A small helical binder on the strands of an SRPBCC family protein

A tyrosine on one of the strands of the target, an SRPBCC family protein from Aeromonas, offered both a ring to lean on and a hydrogen-bonding partner. A 75-residue minibinder covered it and the surrounding surface, mainly with its third and fourth helices. All structures here were predicted, and every outcome was computed from them rather than measured.

Target sequence: MPIPNMESLYSIIIPAPINVVWDEFTTEKGIRNFMAPVCHVIAQPNGPFEIFFENVCDNNEQSSGGSYFLSVIPHKLISLSWSFSSKFPTLQNQKILICIYFKSKDDKTVVSFYQEEGLSSGDWAYGCEFSRNLWENIFLPRLQQRFIHGPIDWSSFPLLDNKHITRVSIYP

Starting binder: DDDDEIVRFLSGKLSSKAAKLLKNLRRKVKKNPSPDLGYFFKTVLVSVEASEYFFIDQDDVIELVKQYVKNVEDE

At the outset, binder residues Val46, Ser47, Ala50, Phe54 and Ile56 gathered around that tyrosine, Tyr101. Each design was made from, and compared with, the best one so far, called the parent sequence.

With phenylalanine in place of Glu5, in the binder's first helix, predicted binding was about the same. The glutamate had rested against the target's Met1, whereas the ring found no steady partner, suggesting that this contact mattered little. The change was not kept.

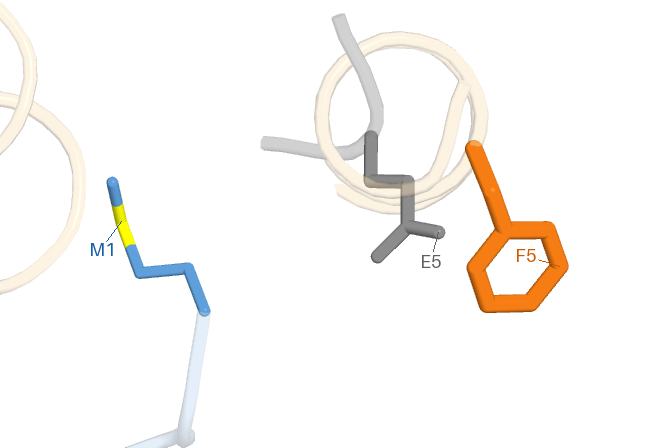
Phenylalanine (orange) in place of the binder's Glu5 (gray), with target Met1 in blue. In every panel, a dashed line is a polar contact in that particular model; the discussion ignores those that don't recur across predictions.

Tyrosine in place of Ala50, in the third helix, strengthened predicted binding. The alanine had touched only the target's Tyr101. The tyrosine reached target Pro4, Met6 and Leu9 and hydrogen-bonded to the backbone of the first two. A long side chain with a polar tip probably suited the gap to the target's N-terminal loop. This design became the parent sequence.

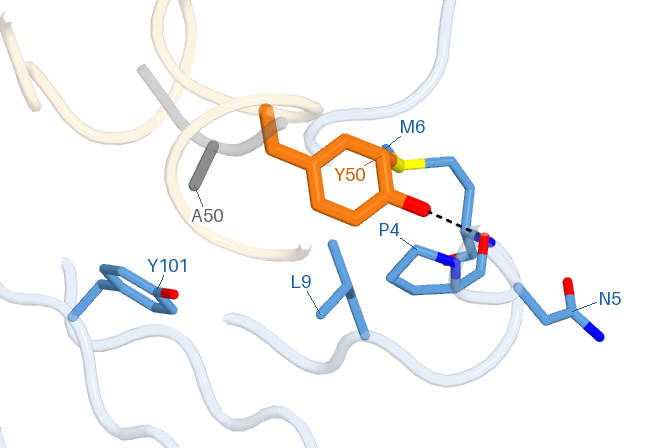
Tyrosine in place of Ala50, with target Pro4, Met6, Leu9 and Tyr101.

A design with isoleucine in place of Phe40, on the same helix, scored far above its parent. The phenylalanine had only grazed target Ser71, but the isoleucine met target Leu97. Nearby, binder Leu37 gained target Leu70, and binder Tyr39 left target Leu70 and Lys95 for Trp124. The smaller aliphatic side chain may have let the helix settle onto these leucines. The change was carried forward.

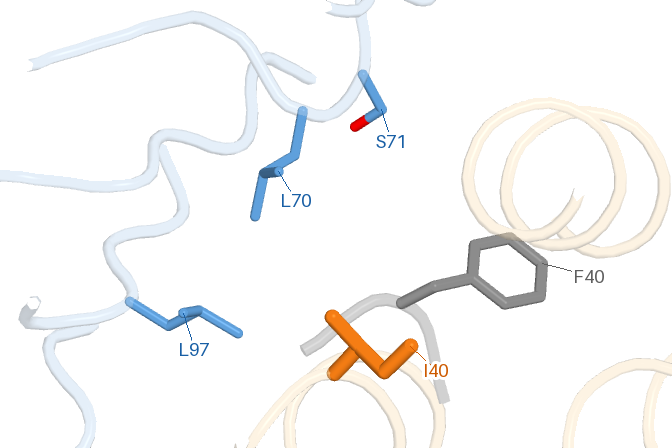
Isoleucine in place of Phe40, with target Leu70, Ser71 and Leu97.

Predicted binding was weaker with tyrosine in place of Gly38, also in the third helix. Neither residue held a steady contact with the target, so the effect was presumably indirect. Binder Leu37 and Tyr39 lost their recently gained contacts with target Leu70 and Trp124, hinting at a shift of the helix. Glycine stayed.

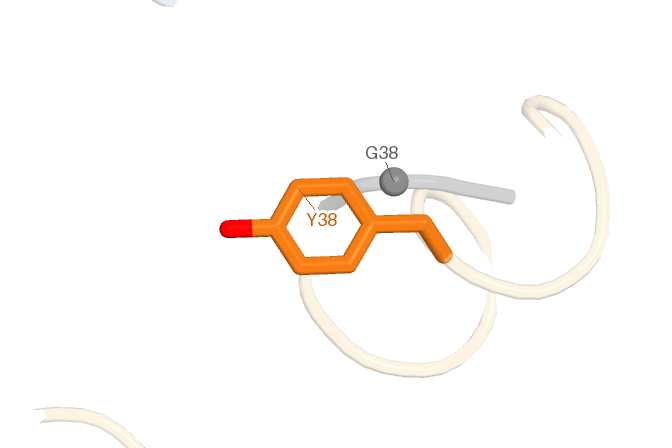
Tyrosine in place of Gly38, with the old binder laid onto the new pose.

Lysine in place of Asp36, early in the third helix, made predicted binding much weaker. The aspartate had formed a hydrogen bond to target Tyr68 and a salt bridge to target Lys95. The lysine gave up both, bonding instead to target Asn46 and lying along Tyr68 and Leu70. Losing the charge pair may have been costly in this background, and the design was set aside.

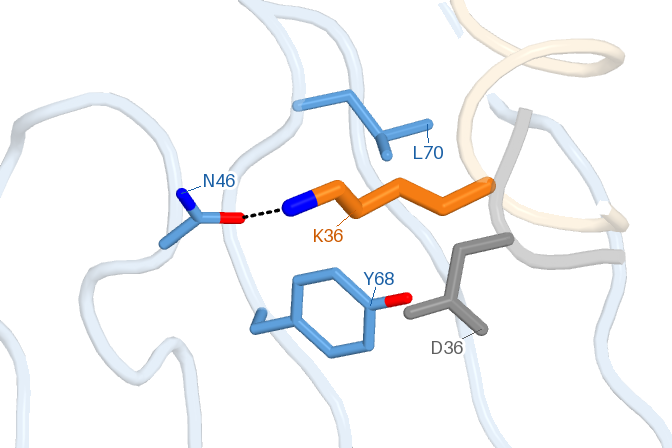
Lysine in place of Asp36, with target Asn46, Tyr68 and Leu70 and the old binder laid onto the new pose.

With glutamate in place of Lys42, further along that helix, the design scored far below the parent sequence. The lysine had made a salt bridge with target Glu116, and the change put two negative charges close together. Their repulsion probably outweighed a new hydrogen bond to target Tyr114. Binder Ile40 also lost its hold on target Leu97. Lysine was retained.

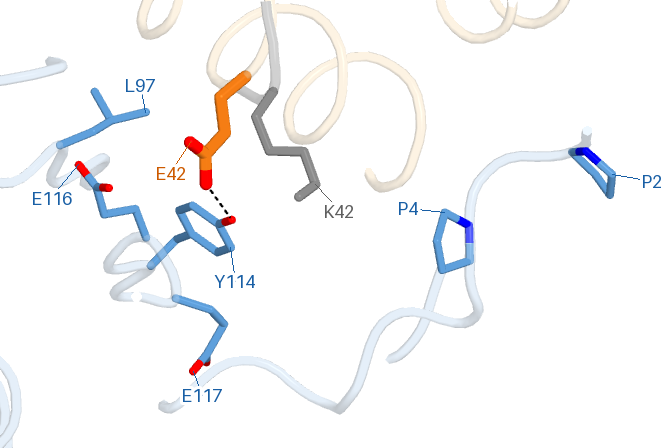
Glutamate in place of Lys42, with target Pro4, Leu97, Tyr114 and Glu116.

The next design combined lysine in place of Asp36, glycine in place of Phe55 and serine in place of the binder's Tyr68. Its predicted binding was stronger. Lys36 again bonded to target Asn46. Gly55, in the loop after the third helix, kept the backbone hydrogen bond to target Lys76 but lost the ring's contact with Lys103. Ser68, in the fourth helix, gave up target Leu70 and Ser79.

These contacts do not readily explain a gain. Since the lysine alone had done so poorly, removing one or both rings may have eased the fit, but no single change can take the credit. All three passed into the parent sequence.

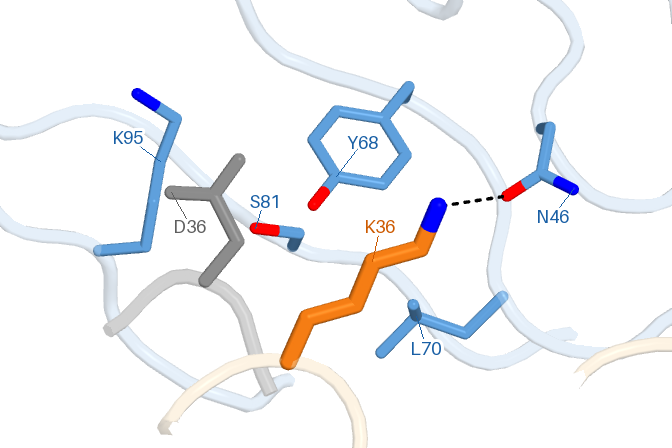
Lysine in place of Asp36, with target Asn46, Tyr68, Leu70 and Lys95.

Valine in place of Ile40 left predicted binding essentially unchanged. By now the isoleucine lay against target Leu70, and valine did the same, so either branched aliphatic side chain appeared sufficient. Isoleucine remained.

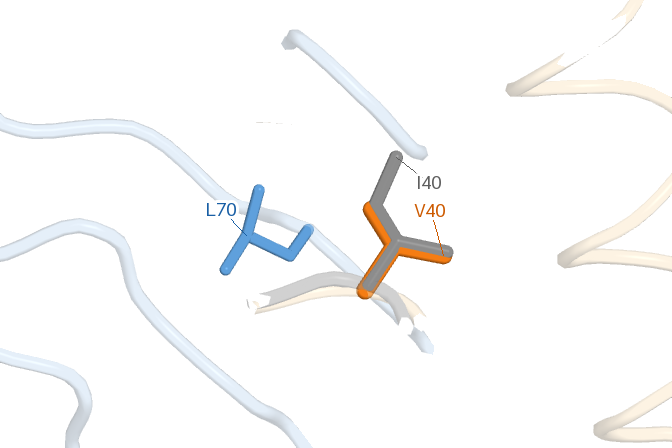
Valine in place of Ile40, with target Leu70.

Glutamine in place of Tyr39, isoleucine in place of Phe54 and tryptophan in place of Gln67 together scored below the parent sequence. Gln39 bonded to target Ser81 but lost the tyrosine's hydrogen bond to the Lys95 backbone. Ile54 kept target Tyr101 while losing Leu9 and Ser112. Trp67, in the fourth helix, spread over target Pro45, Leu70 and Ser71 without the glutamine's bond to the Val72 backbone. Any of these losses could have contributed, and the changes were dropped.

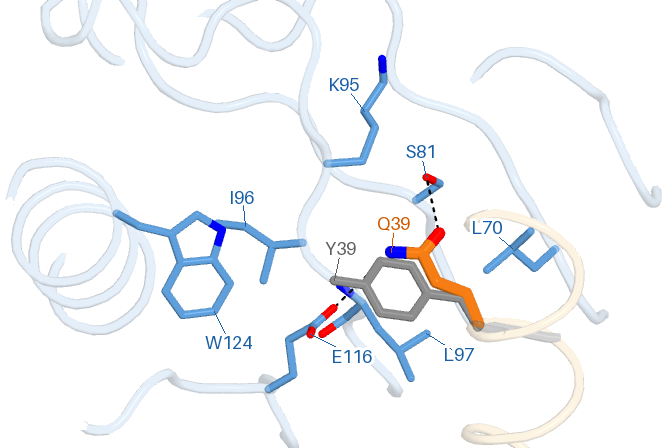
Glutamine in place of Tyr39, with target Leu70, Ser81, Lys95 and Leu97.

A design carrying asparagine in place of Pro33, glycine in place of Ile56 and valine in place of Gln67 had weaker predicted binding. Loop position 33 had no steady target contact either way. Gly56 lacked the side chain that had lain against target Lys76 and Tyr101, and Val67 touched target Ile73 but could not bond to the Val72 backbone. Those two changes seemed the likelier causes, though neither was tested alone. The parent sequence stood.

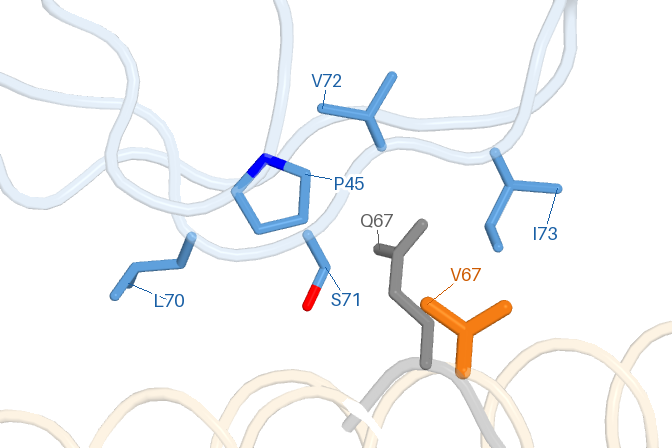
Valine in place of Gln67, with target Pro45, Val72 and Ile73.

Leucine in place of Tyr39, with tryptophan in place of both Val46 and Ser47, weakened predicted binding. The tryptophans reached more of the target, including Leu97, Cys99 and Leu77. However, the hydrogen bonds from binder Ser47 to target Tyr101 disappeared, as did the one from binder Tyr39 to the target's Lys95 backbone. Added bulk apparently did not make up for these polar contacts, and nothing was carried forward.

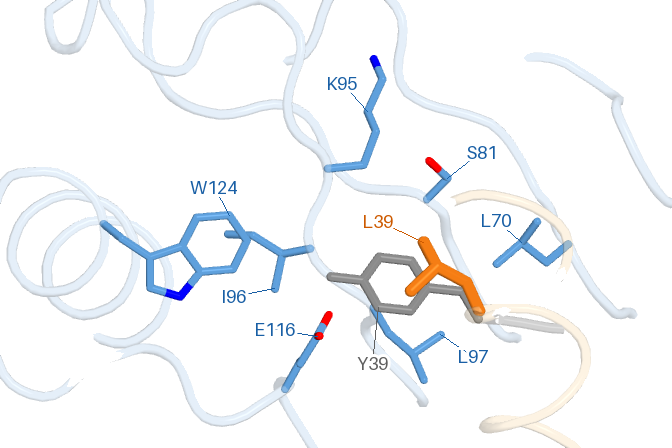
Leucine in place of Tyr39, with target Leu70, Ser81, Lys95 and Leu97.

Arginine in place of Tyr53, late in the third helix, scored about level with the parent sequence. The backbone hydrogen bond to target Lys103 survived, while the side chain traded target Leu9 and Ser11 for Pro172 and the Ile170 backbone. The exchange looked roughly even, and tyrosine stayed.

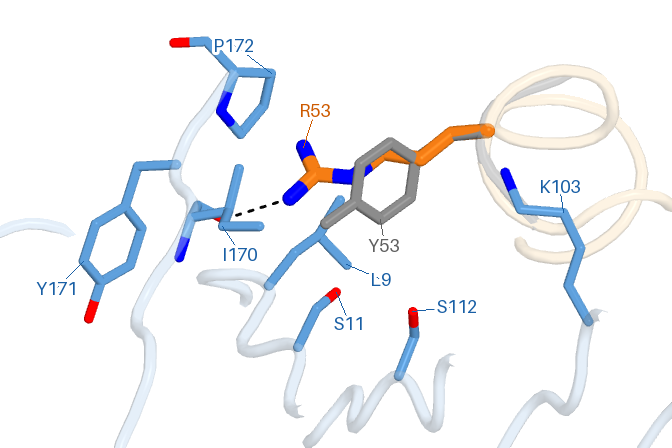
Arginine in place of Tyr53, with target Leu9, Ser11, Lys103, Ile170 and Pro172.

Lysine in place of Asp2 made no appreciable difference to predicted binding. Neither residue engaged the target steadily from the start of the first helix, which probably explains why reversing the charge was tolerated. The change was not adopted.

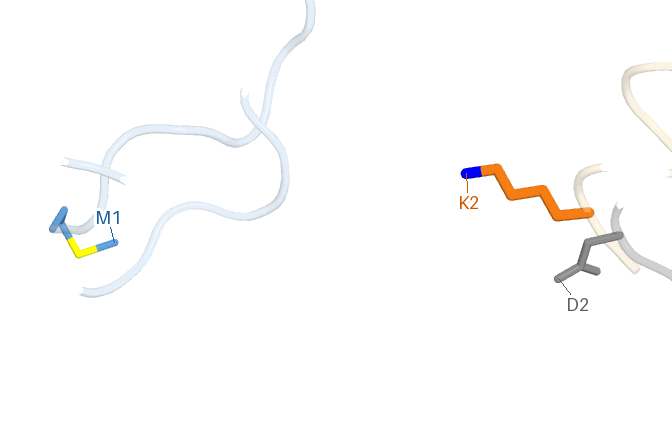
Lysine in place of Asp2, with target Met1.

With proline in place of Asp3, phenylalanine in place of Glu49 and leucine in place of Ile56, the design scored about the same as its parent. Pro3 merely brushed target Met1, Phe49 picked up target Ile3, and Leu56 preserved the contacts with target Lys76 and Tyr101. The extra contact near the target's N-terminus brought no evident net benefit, and the parent sequence was unchanged.

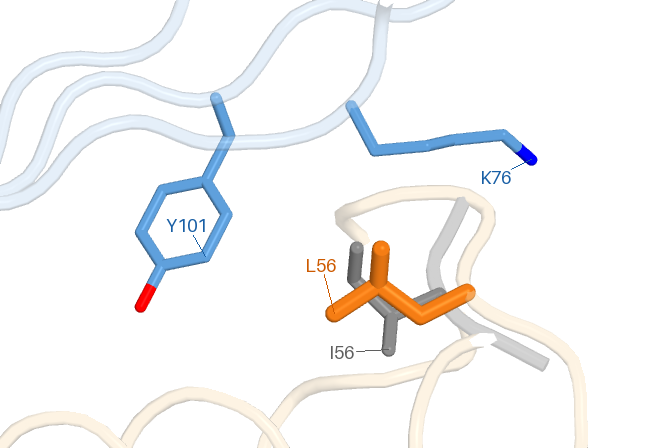
Leucine in place of Ile56, with target Lys76 and Tyr101.

Methionine in place of Phe54, at the end of the third helix, held predicted binding steady. It met the same target residues, Leu9, Tyr101 and Ser112, suggesting that nonpolar reach mattered more here than aromaticity. Phenylalanine was kept.

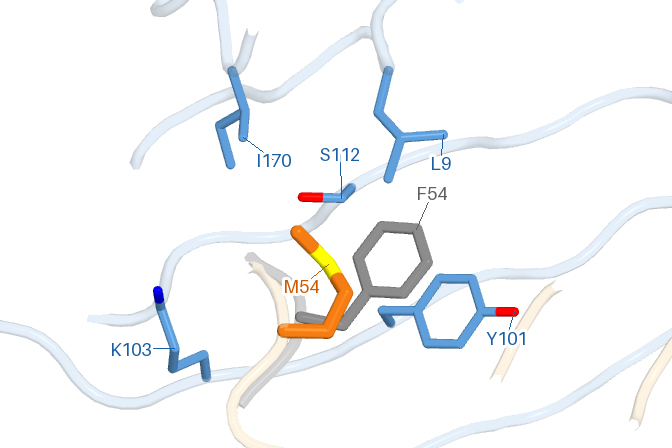
Methionine in place of Phe54, with target Leu9, Tyr101 and Ser112.

Isoleucine in place of Val46, tyrosine in place of Phe54 and leucine in place of Glu75 gave a design on a par with the parent sequence. Ile46 still touched target Tyr114, Tyr54 kept target Tyr101 and Ser112 though not Leu9, and the terminal Leu75 found no lasting partner. The interface was much as before, and none of the changes was taken up.

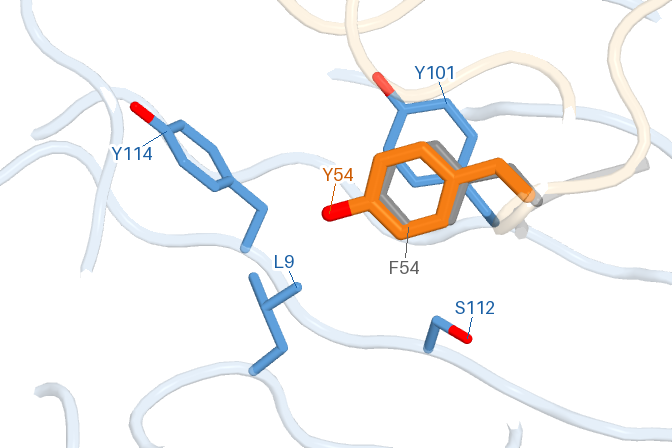
Tyrosine in place of Phe54, with target Leu9, Tyr101, Ser112 and Tyr114.

Tyrosine in place of Thr43, midway along the third helix, gave far weaker predicted binding. The threonine had nestled among target Leu77, Ser79 and Cys99, hydrogen-bonding to the serine. The tyrosine touched more of the target and bonded to Ser71 instead, but binder Lys36 lost target Asn46, Tyr68 and Leu70. The ring was probably too large and levered the start of the helix away. Threonine remained.

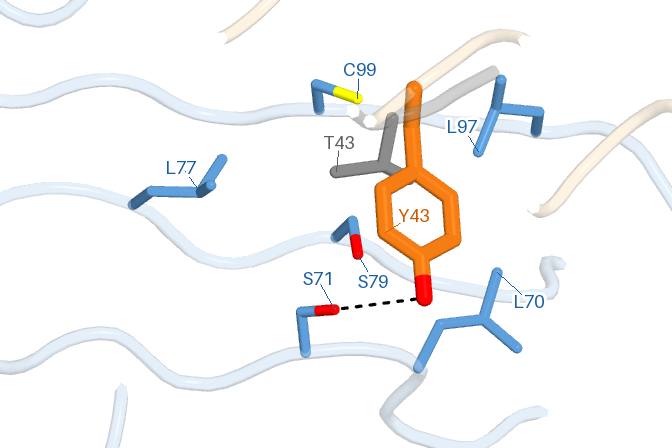
Tyrosine in place of Thr43, with target Ser71, Leu77, Ser79 and Cys99.

A design with aspartate in place of Lys36, leucine in place of Thr43 and glycine in place of Leu64 scored far below the parent sequence. Asp36 recovered its hydrogen bond to target Tyr68, though not the salt bridge. Leu43 touched only target Leu97, abandoning the threonine's partners. Gly64 lost nearly all of the leucine's contact with target Ile73 and Leu77, and may also have loosened the fourth helix. Their separate effects could not be told apart, and the design was set aside.

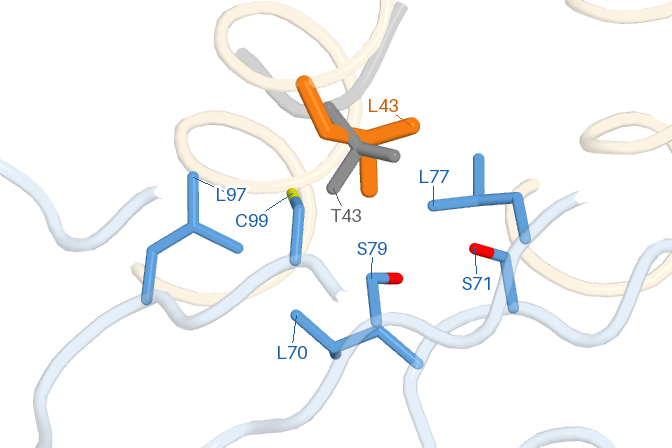
Leucine in place of Thr43, with target Leu77, Ser79, Leu97 and Cys99.

The best design overall carried Lys36, Ile40, Tyr50, Gly55 and Ser68. It scored far above the starting binder, and its interface was predicted with confidence.

Final binder: DDDDEIVRFLSGKLSSKAAKLLKNLRRKVKKNPSPKLGYIFKTVLVSVEYSEYFGIDQDDVIELVKQSVKNVEDE

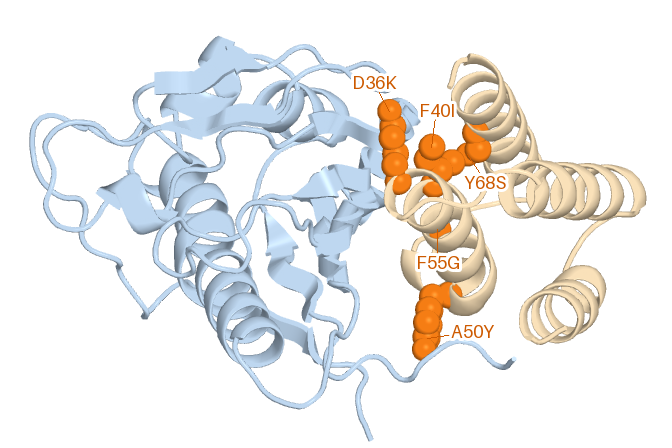
The final complex, with the target in pale blue, the binder in pale orange and side chains that differ from the start as orange spheres.

The predictions favored a third helix lying close against the target's strands, with compact side chains where it was nearest. That meant isoleucine or valine at binder position 40 by the target's leucines, threonine at 43 bonded to target Ser79, and probably serine at 47 bonded to target Tyr101. Longer side chains suited its far end: tyrosine at 50 reaching target Leu9, tyrosine or arginine at 53, and phenylalanine, methionine or tyrosine at 54. Higher-scoring designs also kept aliphatic residues at 56 and 64, Asp60 paired with target Lys76, and the hydrogen bonds from Tyr39 and Gln67 to the target's backbone, although none of these was tested in isolation.

The predictions disfavored tyrosine at binder positions 38 and 43, phenylalanine at 40, and a negative charge at 42 near target Glu116. Lysine at 36 was favored only in company with Gly55 and Ser68, while the changes tried in the first helix made little difference.